# Mutating an antibody Fv against a Luteibacter protein

An arginine borders the leucine-rich site studied here, on a DUF4274 domain-containing protein from Luteibacter. All structures and binding changes were predicted by a computational model, not observed.

Target: MHPDLTPDMPRSELHERLHDHNWDDGVALPQAVLDHANCDLPLALDAFWLADAYEALLGGIETTPFNAERLAFGRELAQRILAGHYPRTMTGFHPPLSRVQRYTFAKLGLPSIFLDDIPRAE

Starting Fv: VH: QVHLEESGGGLVKPGGSLRLSCVASGFTFSDYFMSWIRQAPGKGLEWLSYISRSGSSSSNADSMKGRFTISRDNARSSLYLQVHSLRVEDTAVYYCARGSRYSPLLLGNLEHWGQGTLVTVSS VL: QSALTQPPSASGTPGQRVTISCSGSSSNIRHYFVHWYQQLPGTAPKLLIYSNDDRPSGVPDRFSGSRSGTSASLAISGLRSEDEADYYCAAWDFLAWNAVFGTGTKVTVL

This is the structural model for those sequences.
Amino acid sequence: MHPDLTPDMPRSELHERLHDHNWDDGVALPQAVLDHANCDLPLALDAFWLADAYEALLGGIETTPFNAERLAFGRELAQRILAGHYPRTMTGFHPPLSRVQRYTFAKLGLPSIFLDDIPRAE
Amino acid sequence: QVHLEESGGGLVKPGGSLRLSCVASGFTFSDYFMSWIRQAPGKGLEWLSYISRSGSSSSNADSMKGRFTISRDNARSSLYLQVHSLRVEDTAVYYCARGSRYSPLLLGNLEHWGQGTLVTVSS
Amino acid sequence: QSALTQPPSASGTPGQRVTISCSGSSSNIRHYFVHWYQQLPGTAPKLLIYSNDDRPSGVPDRFSGSRSGTSASLAISGLRSEDEADYYCAAWDFLAWNAVFGTGTKVTVL
Repeated sequence: MHPDLTPDMPRSELHERLHDHNWDDGVALPQAVLDHANCDLPLALDAFWLADAYEALLGGIETTPFNAERLAFGRELAQRILAGHYPRTMTGFHPPLSRVQRYTFAKLGLPSIFLDDIPRAE
Repeated sequence: QVHLEESGGGLVKPGGSLRLSCVASGFTFSDYFMSWIRQAPGKGLEWLSYISRSGSSSSNADSMKGRFTISRDNARSSLYLQVHSLRVEDTAVYYCARGSRYSPLLLGNLEHWGQGTLVTVSS
Repeated sequence: QSALTQPPSASGTPGQRVTISCSGSSSNIRHYFVHWYQQLPGTAPKLLIYSNDDRPSGVPDRFSGSRSGTSASLAISGLRSEDEADYYCAAWDFLAWNAVFGTGTKVTVL
């Protein structure tokens, strides 16, 4: 486990660590958050957009030595989300997309699970 | 208009190698993902491989692993498939096809195909 | 290796409606666009339907497609003798990280 995480760390602290992460430092901490027992679907979707993981799916950028690790991380994260690895919880998620961006991604074939709001449970 | 012409097929012995080529014209080749598809005689279509616009990334069907290599030369508007360690079951017509400009998720949208080049693997 | 499953054959008389199923899984059809190809004898495949239900220019509207769950369907209305061909579905598969074809359906016009 990453030295900055504990096995019982609550989702709220995982979220805080993920949002404070400097992605120029690599993917080790985000990977540990996504491997944590308390990671849920909203947090995984949050990481998907923070990592620009759609780039691994859409292939619109050239793979370089500087982005290869992040693209591989994004591909694995997308595969986990699509496979139903992460549970829905009482936490909601709103993708950080304009209406135009959402429409554009849908037309490019990005699956709706990345585009749709995840409402809070009642 | 859009034209794709495959070449490099022919008769080879098992264990042999070939380099298949696809020359493109009528469009800006470097703007598109490209794919290779094959069809054995009397059989269905098999998606072999695709390659990104710059050639920096590609993906291959499991049947190709270690034996086939896709590449492209954007300056020559050409797509290649290097085939090694050929077996009788590799006998097929090999097609190149123009893929999407934007997304590999749309690669199933292959509007433009070449005529195919026949590879026959026989003793 | 994942392939999309199609019936090996289908048939009809001129004027009838023929449907062709394409069965996939959660790694492909559940999440991704389905495309259809027509292959006339001795020719390269031709794109017939893309993105589930869109037709390229020049494809008559008697060809239509749909997707539901992990399956897709191609319908040919007003069957004509020139529709006798092989038909293939295709979709992206996130486990294969590549597109995959269906097993193919030979349509015979009686």

Antibody residues are marked VH or VL and numbered sequentially along each chain; unmarked residues belong to the target. Initially, CDR-H3 lay against Leu57, Leu58 and Leu108, CDR-L1 against Leu82, Gly109 and Pro111, and CDR-L3 along the helix bearing Arg75.

## VL W97A

After VL W97A, predicted affinity was lower than for the starting design. In CDR-L3, VL Trp97 had packed against Leu57, Arg75 and Gln79. The mutant could not be placed reliably, perhaps because alanine offered neither the ring's surface nor a compensating polar interaction.

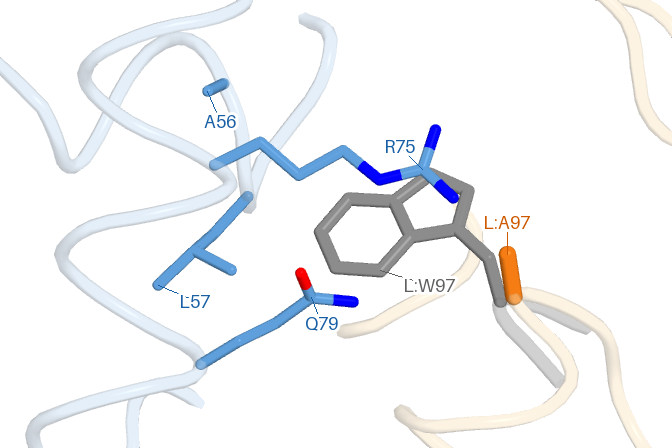
VL W97A overlaid on the earlier pose near Leu57, Arg75 and Gln79, with the old side chain gray, the new orange and target residues blue. In every panel, a dashed line is a polar contact in that particular model; a bond that most other predictions lack is treated as absent in the text.

## VH S56N and VH L105F

Judged against the starting design, VH S56N with VH L105F greatly diminished predicted binding. VH Ser56 in CDR-H2 had hydrogen-bonded to the Thr63 backbone, and VH Leu105 in CDR-H3 had rested on Leu57. Both replacements were larger, but with no dependable pose, neither could be singled out.

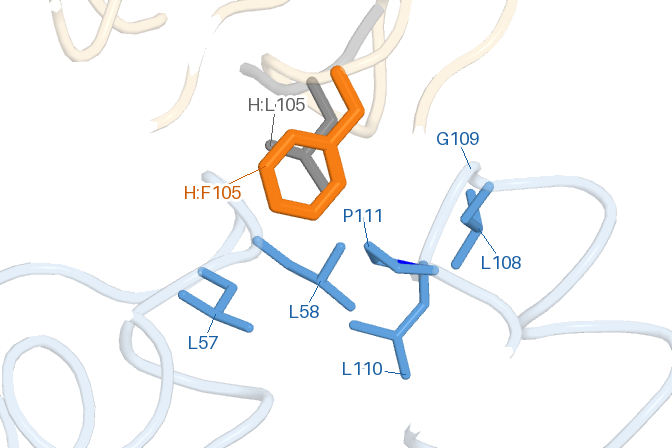
VH L105F beside Leu57, Leu58 and Leu108.

## VL S26Y and VL W97D

The mutant with VL S26Y and VL W97D was a stronger predicted binder and became the current lead. VL Ser26 in CDR-L1 had lacked steady contacts, whereas tyrosine packed against Leu82 and Ala83. VL Asp97 gave up the tryptophan's packing and only grazed Arg75, though with a complementary charge.

The pose shifted: VL Phe94 left Ala83 and moved its backbone hydrogen bond from Gln79 to Arg75, while VH Ser103 gained packing on Leu108 and VH Leu105 on Leu58. Either mutation may have driven the gain.

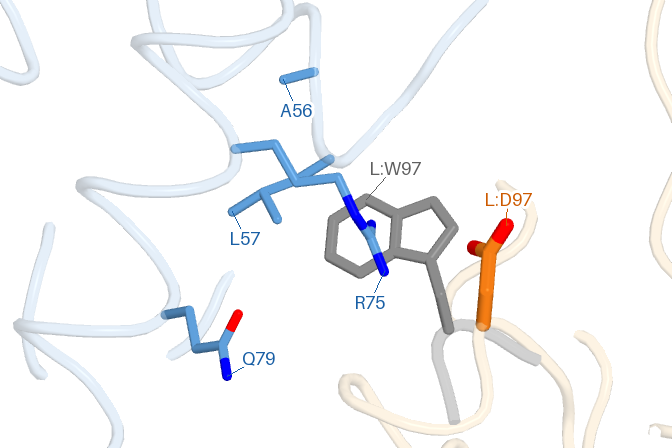
VL W97D beside Leu57, Arg75 and Gln79.

## VH Y102L

After VH Y102L, modelled affinity was higher, and the mutation was carried forward. The CDR-H3 tyrosine had only brushed Leu108, and leucine made similarly slight contact with Lys107 and Leu108. These contacts did not explain the improvement.

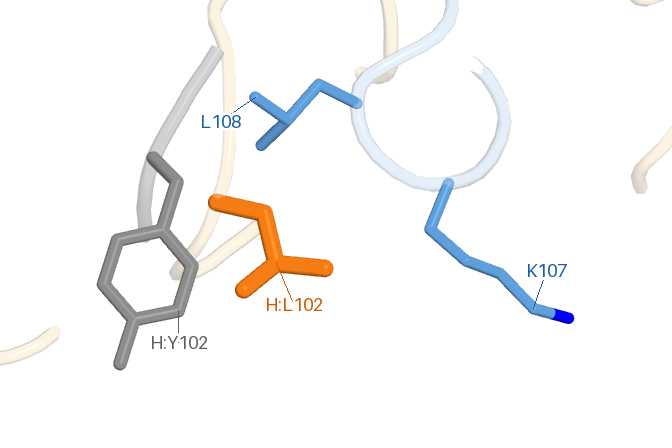
VH Y102L beside Lys107 and Leu108.

## VH S103Q

Relative to the current lead, VH S103Q sharply reduced predicted binding. VH Ser103 in CDR-H3 had packed against Leu108 and hydrogen-bonded to its backbone. No reliable pose emerged with glutamine, whose longer polar side chain may have been unable to reproduce that close-range interaction.

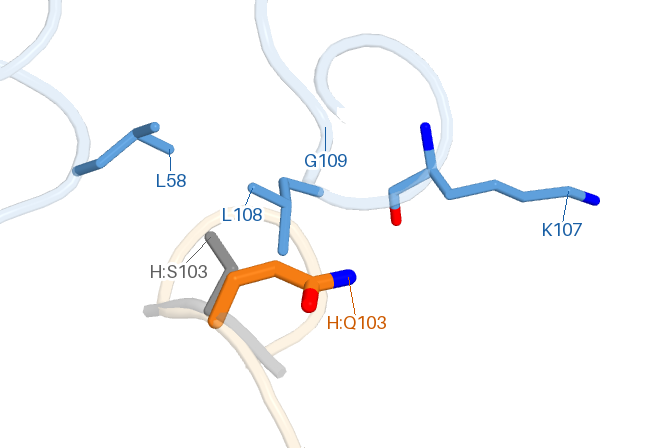
VH S103Q overlaid on the earlier pose near Leu58 and Leu108.

## VH S56D

The VH S56D mutant was predicted to bind far more weakly than the current lead. VH Ser56 no longer had a steady target contact, and aspartate made none, but the pose shifted. Repulsion from nearby Glu62 was a possible cause, although no contact demonstrated it.

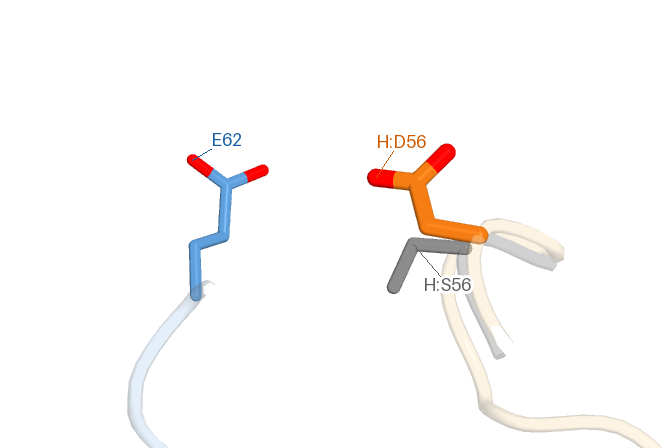
VH S56D near Glu62, with the earlier binder overlaid on the new pose.

## VH S103F and VL F94I

After VH S103F and VL F94I, computed affinity was much lower, and the pose was uncertain. The first removed the hydroxyl beside Leu108. The second replaced a ring spanning Leu57, Arg75, Ala78, Gln79 and Leu82 with a smaller, branched side chain. Either could have loosened the interface.

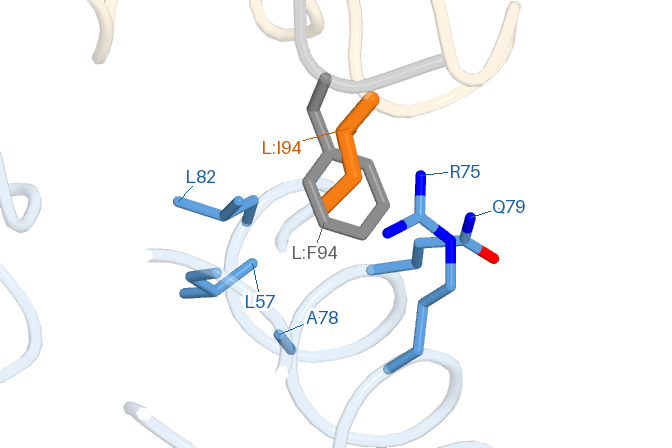
VL F94I among Leu57, Arg75, Ala78, Gln79 and Leu82.

## VH S103A, VH L106I and VL Y26H

Compared with the current lead, VH S103A, VH L106I and VL Y26H greatly weakened modelled binding. Alanine lacked the serine's hydroxyl, isoleucine reshaped a CDR-H3 side chain resting on Leu108, and histidine offered Leu82 and Ala83 a smaller, more polar ring. Without a trustworthy pose, their effects remained unresolved.

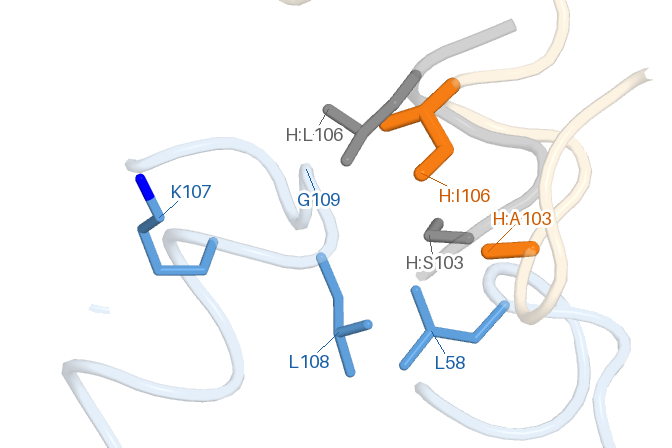
VH L106I and VH S103A near Leu58 and Leu108.

## VH L105F, VL Y26S and VL Y32F

The mutant carrying VH L105F, VL Y26S and VL Y32F was a weaker predicted binder than the current lead. VH Phe105 added Leu57 and Leu110 to the leucine's contacts with Leu58 and Gly109, and VL Phe32 in CDR-L1 reached Leu82 as well as Pro111. However, VL Ser26 lost Ala83 and scarcely reached Leu82, while VL His31 left Ile113. These losses may have outweighed the added packing.

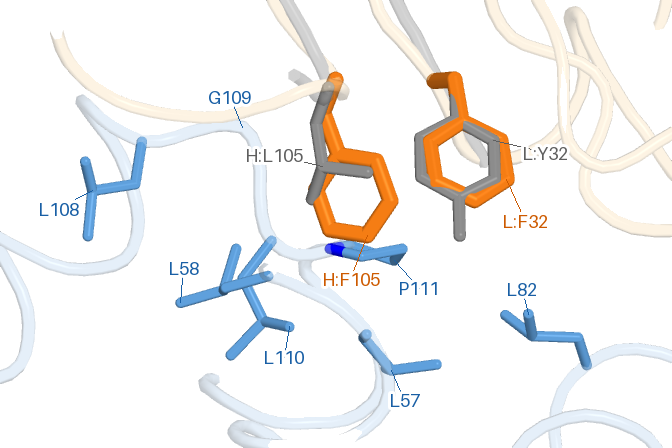
VH L105F and VL Y32F near Leu57, Leu58, Leu82 and Pro111.

## VH L105N, VH L106R and VL Y32A

After VH L105N, VH L106R and VL Y32A, predicted affinity fell steeply, and no pose was well supported. Polar and charged groups replaced the leucines covering Leu58, Gly109 and Leu108, while alanine removed the ring on Pro111. The combined loss of nonpolar packing was a likely cause.

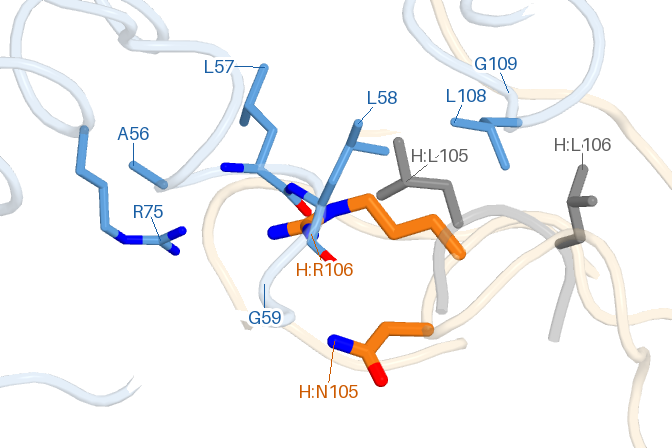
VH L105N and VH L106R overlaid on the earlier pose near Leu58, Leu108 and Gly109.

## VH L102F, VH S103E and VL F94R

Judged against the current lead, VH L102F, VH S103E and VL F94R severely diminished predicted binding, leaving the pose undefined. Phenylalanine replaced a marginal contact. Glutamate introduced charge where serine had bonded to the Leu108 backbone, and arginine replaced the ring beside Arg75 with a like charge. The two charges were plausible, though unproven, causes.

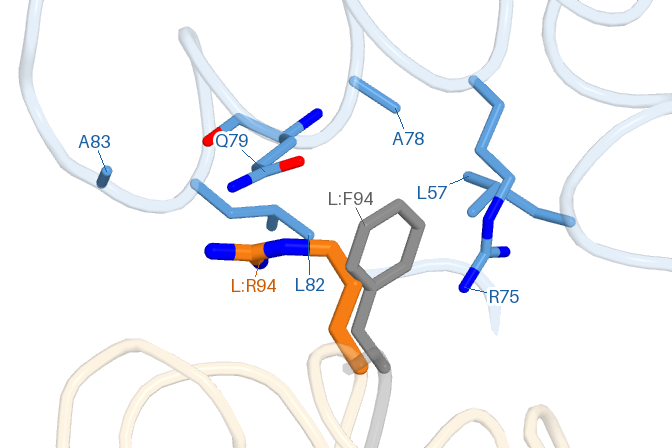
VL F94R overlaid on the earlier pose near Leu57, Arg75 and Leu82.

## VH S56G, VH P104R and VL Y32F

The mutant with VH S56G, VH P104R and VL Y32F was a stronger predicted binder and became the current lead. In CDR-H3, VH Pro104 had simply packed against Leu58. Arginine packed against Leu58 and Gly59, hydrogen-bonded to the Ala56 and Leu57 backbones, and formed a backbone-to-backbone bond with Leu58. Carbonyls at a helix end suit such a positive donor, which may have offset its proximity to Arg75.

VH Gly56 lightly touched Glu62, to which VH Ser54 gained a hydrogen bond, and VL Phe32 again added Leu82. VH Leu102 and VH Leu105 gained packing on Leu108 and Leu57 respectively, while VL His31 lost Ile113. No mutation's contribution was isolated.

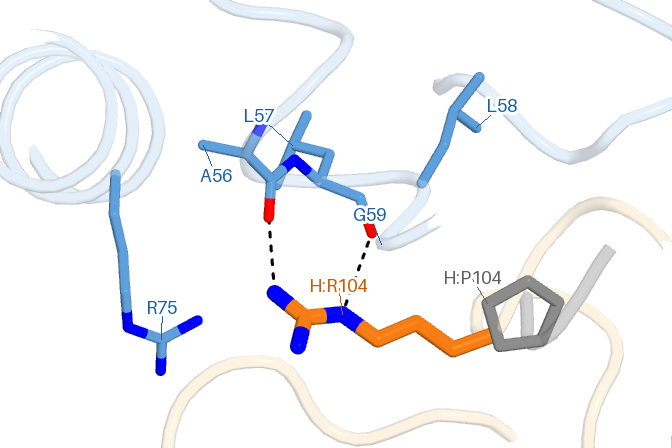
VH P104R beside Ala56, Leu57, Leu58, Gly59 and Arg75.

## VH L102F and VL H31A

After VH L102F and VL H31A, predicted affinity was about the same, and the current lead was retained. VH Phe102 packed against Leu108 as leucine had. In CDR-L1, VL Ala31 kept Pro111 but lost the histidine's packing and hydrogen bond with Leu82. VL Arg30 bonded to the Leu82 backbone instead, possibly compensating.

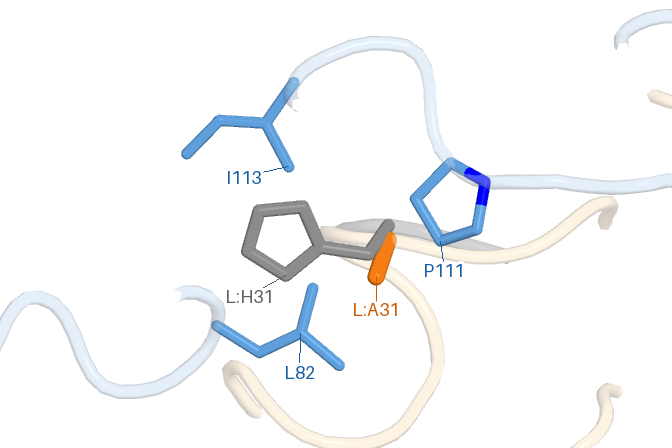
VL H31A beside Leu82, Pro111 and Ile113.

## VH F33Y, VH S103L and VL R30E

Relative to the current lead, VH F33Y, VH S103L and VL R30E reduced modelled binding. VH Tyr33 in CDR-H1 skimmed Leu58 and Gly59 as phenylalanine had, and neither residue at VL position 30 held a steady contact. VH Leu103 added packing on Leu58 but forfeited the Leu108 hydrogen bond, a possible cost. Contacts of VH Ser54 with Glu62, VH Arg104 with the Leu58 surface and VH Leu105 with Gly109 also disappeared.

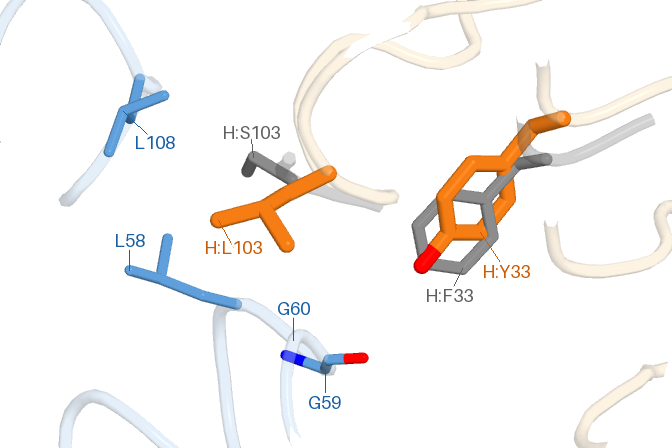
VH S103L and VH F33Y near Leu58, Gly59 and Leu108.

## VH S103T, VL Y26S and VL F32Y

The mutant with VH S103T, VL Y26S and VL F32Y was a far weaker predicted binder than the current lead. VH Thr103 preserved the Leu108 hydrogen bond and added Leu58, but both VL replacements lost Leu82, and VL Ser26 also lost Ala83. VH Leu105 left Leu110, and VL Leu95 left Gln79. Reduced coverage around Leu82 may have mattered, though threonine could not be excluded.

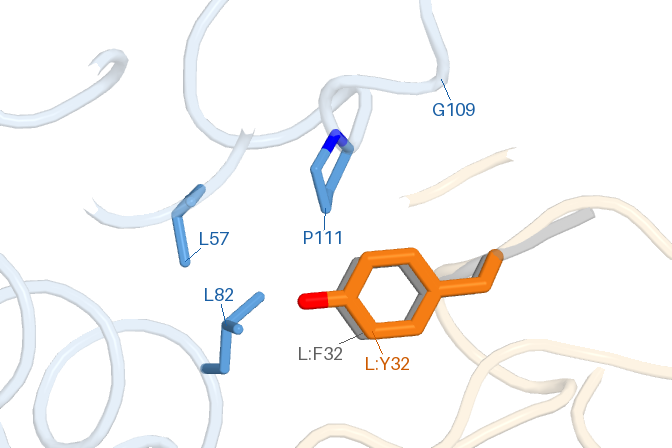
VL F32Y near Leu82 and Pro111.

## What the target wants from a binder

The best design combined VH S56G, Y102L and P104R with VL S26Y, Y32F and W97D. It had a confidently modelled interface and far stronger predicted binding than the starting Fv.

Final Fv: VH: QVHLEESGGGLVKPGGSLRLSCVASGFTFSDYFMSWIRQAPGKGLEWLSYISRSGGSSSNADSMKGRFTISRDNARSSLYLQVHSLRVEDTAVYYCARGSRLSRLLLGNLEHWGQGTLVTVSS VL: QSALTQPPSASGTPGQRVTISCSGSYSNIRHFFVHWYQQLPGTAPKLLIYSNDDRPSGVPDRFSGSRSGTSASLAISGLRSEDEADYYCAAWDFLADNAVFGTGTKVTVL

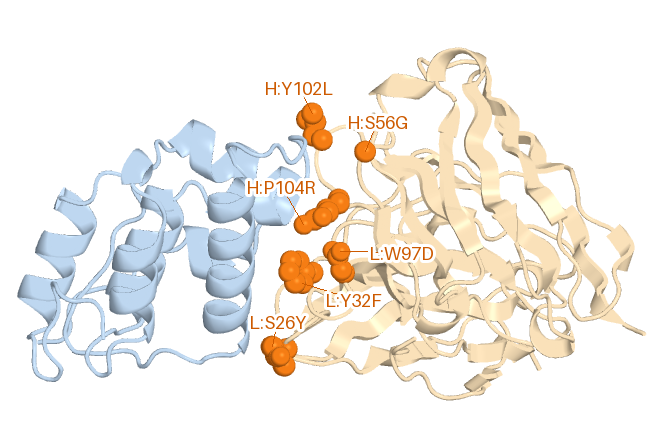
The final complex, with the target pale blue, the binder pale orange and mutated side chains as orange spheres.

The predictions favored nonpolar coverage combined with hydrogen bonds to the target's backbone. In CDR-H3, this meant VH Ser103 bonded to Leu108, VH Arg104 addressing the backbone from Ala56 to Leu58, and leucines at VH positions 102, 105 and 106 covering the leucine patch. VL Tyr26, Phe32 and Phe94 supplied aromatic packing around Leu82, and VL Asp97 ultimately formed a salt bridge with Arg75. Most of these preferences were inferred from combined mutations, and VH position 102 and VL position 31 appeared tolerant.

The predictions argued most directly against glutamine at VH position 103, aspartate at VH position 56 and alanine at VL position 97. Every mutant that replaced VH Ser103, VH Leu105, VH Leu106, VL Tyr26 or VL Phe94 also fared worse, so the model favored keeping them.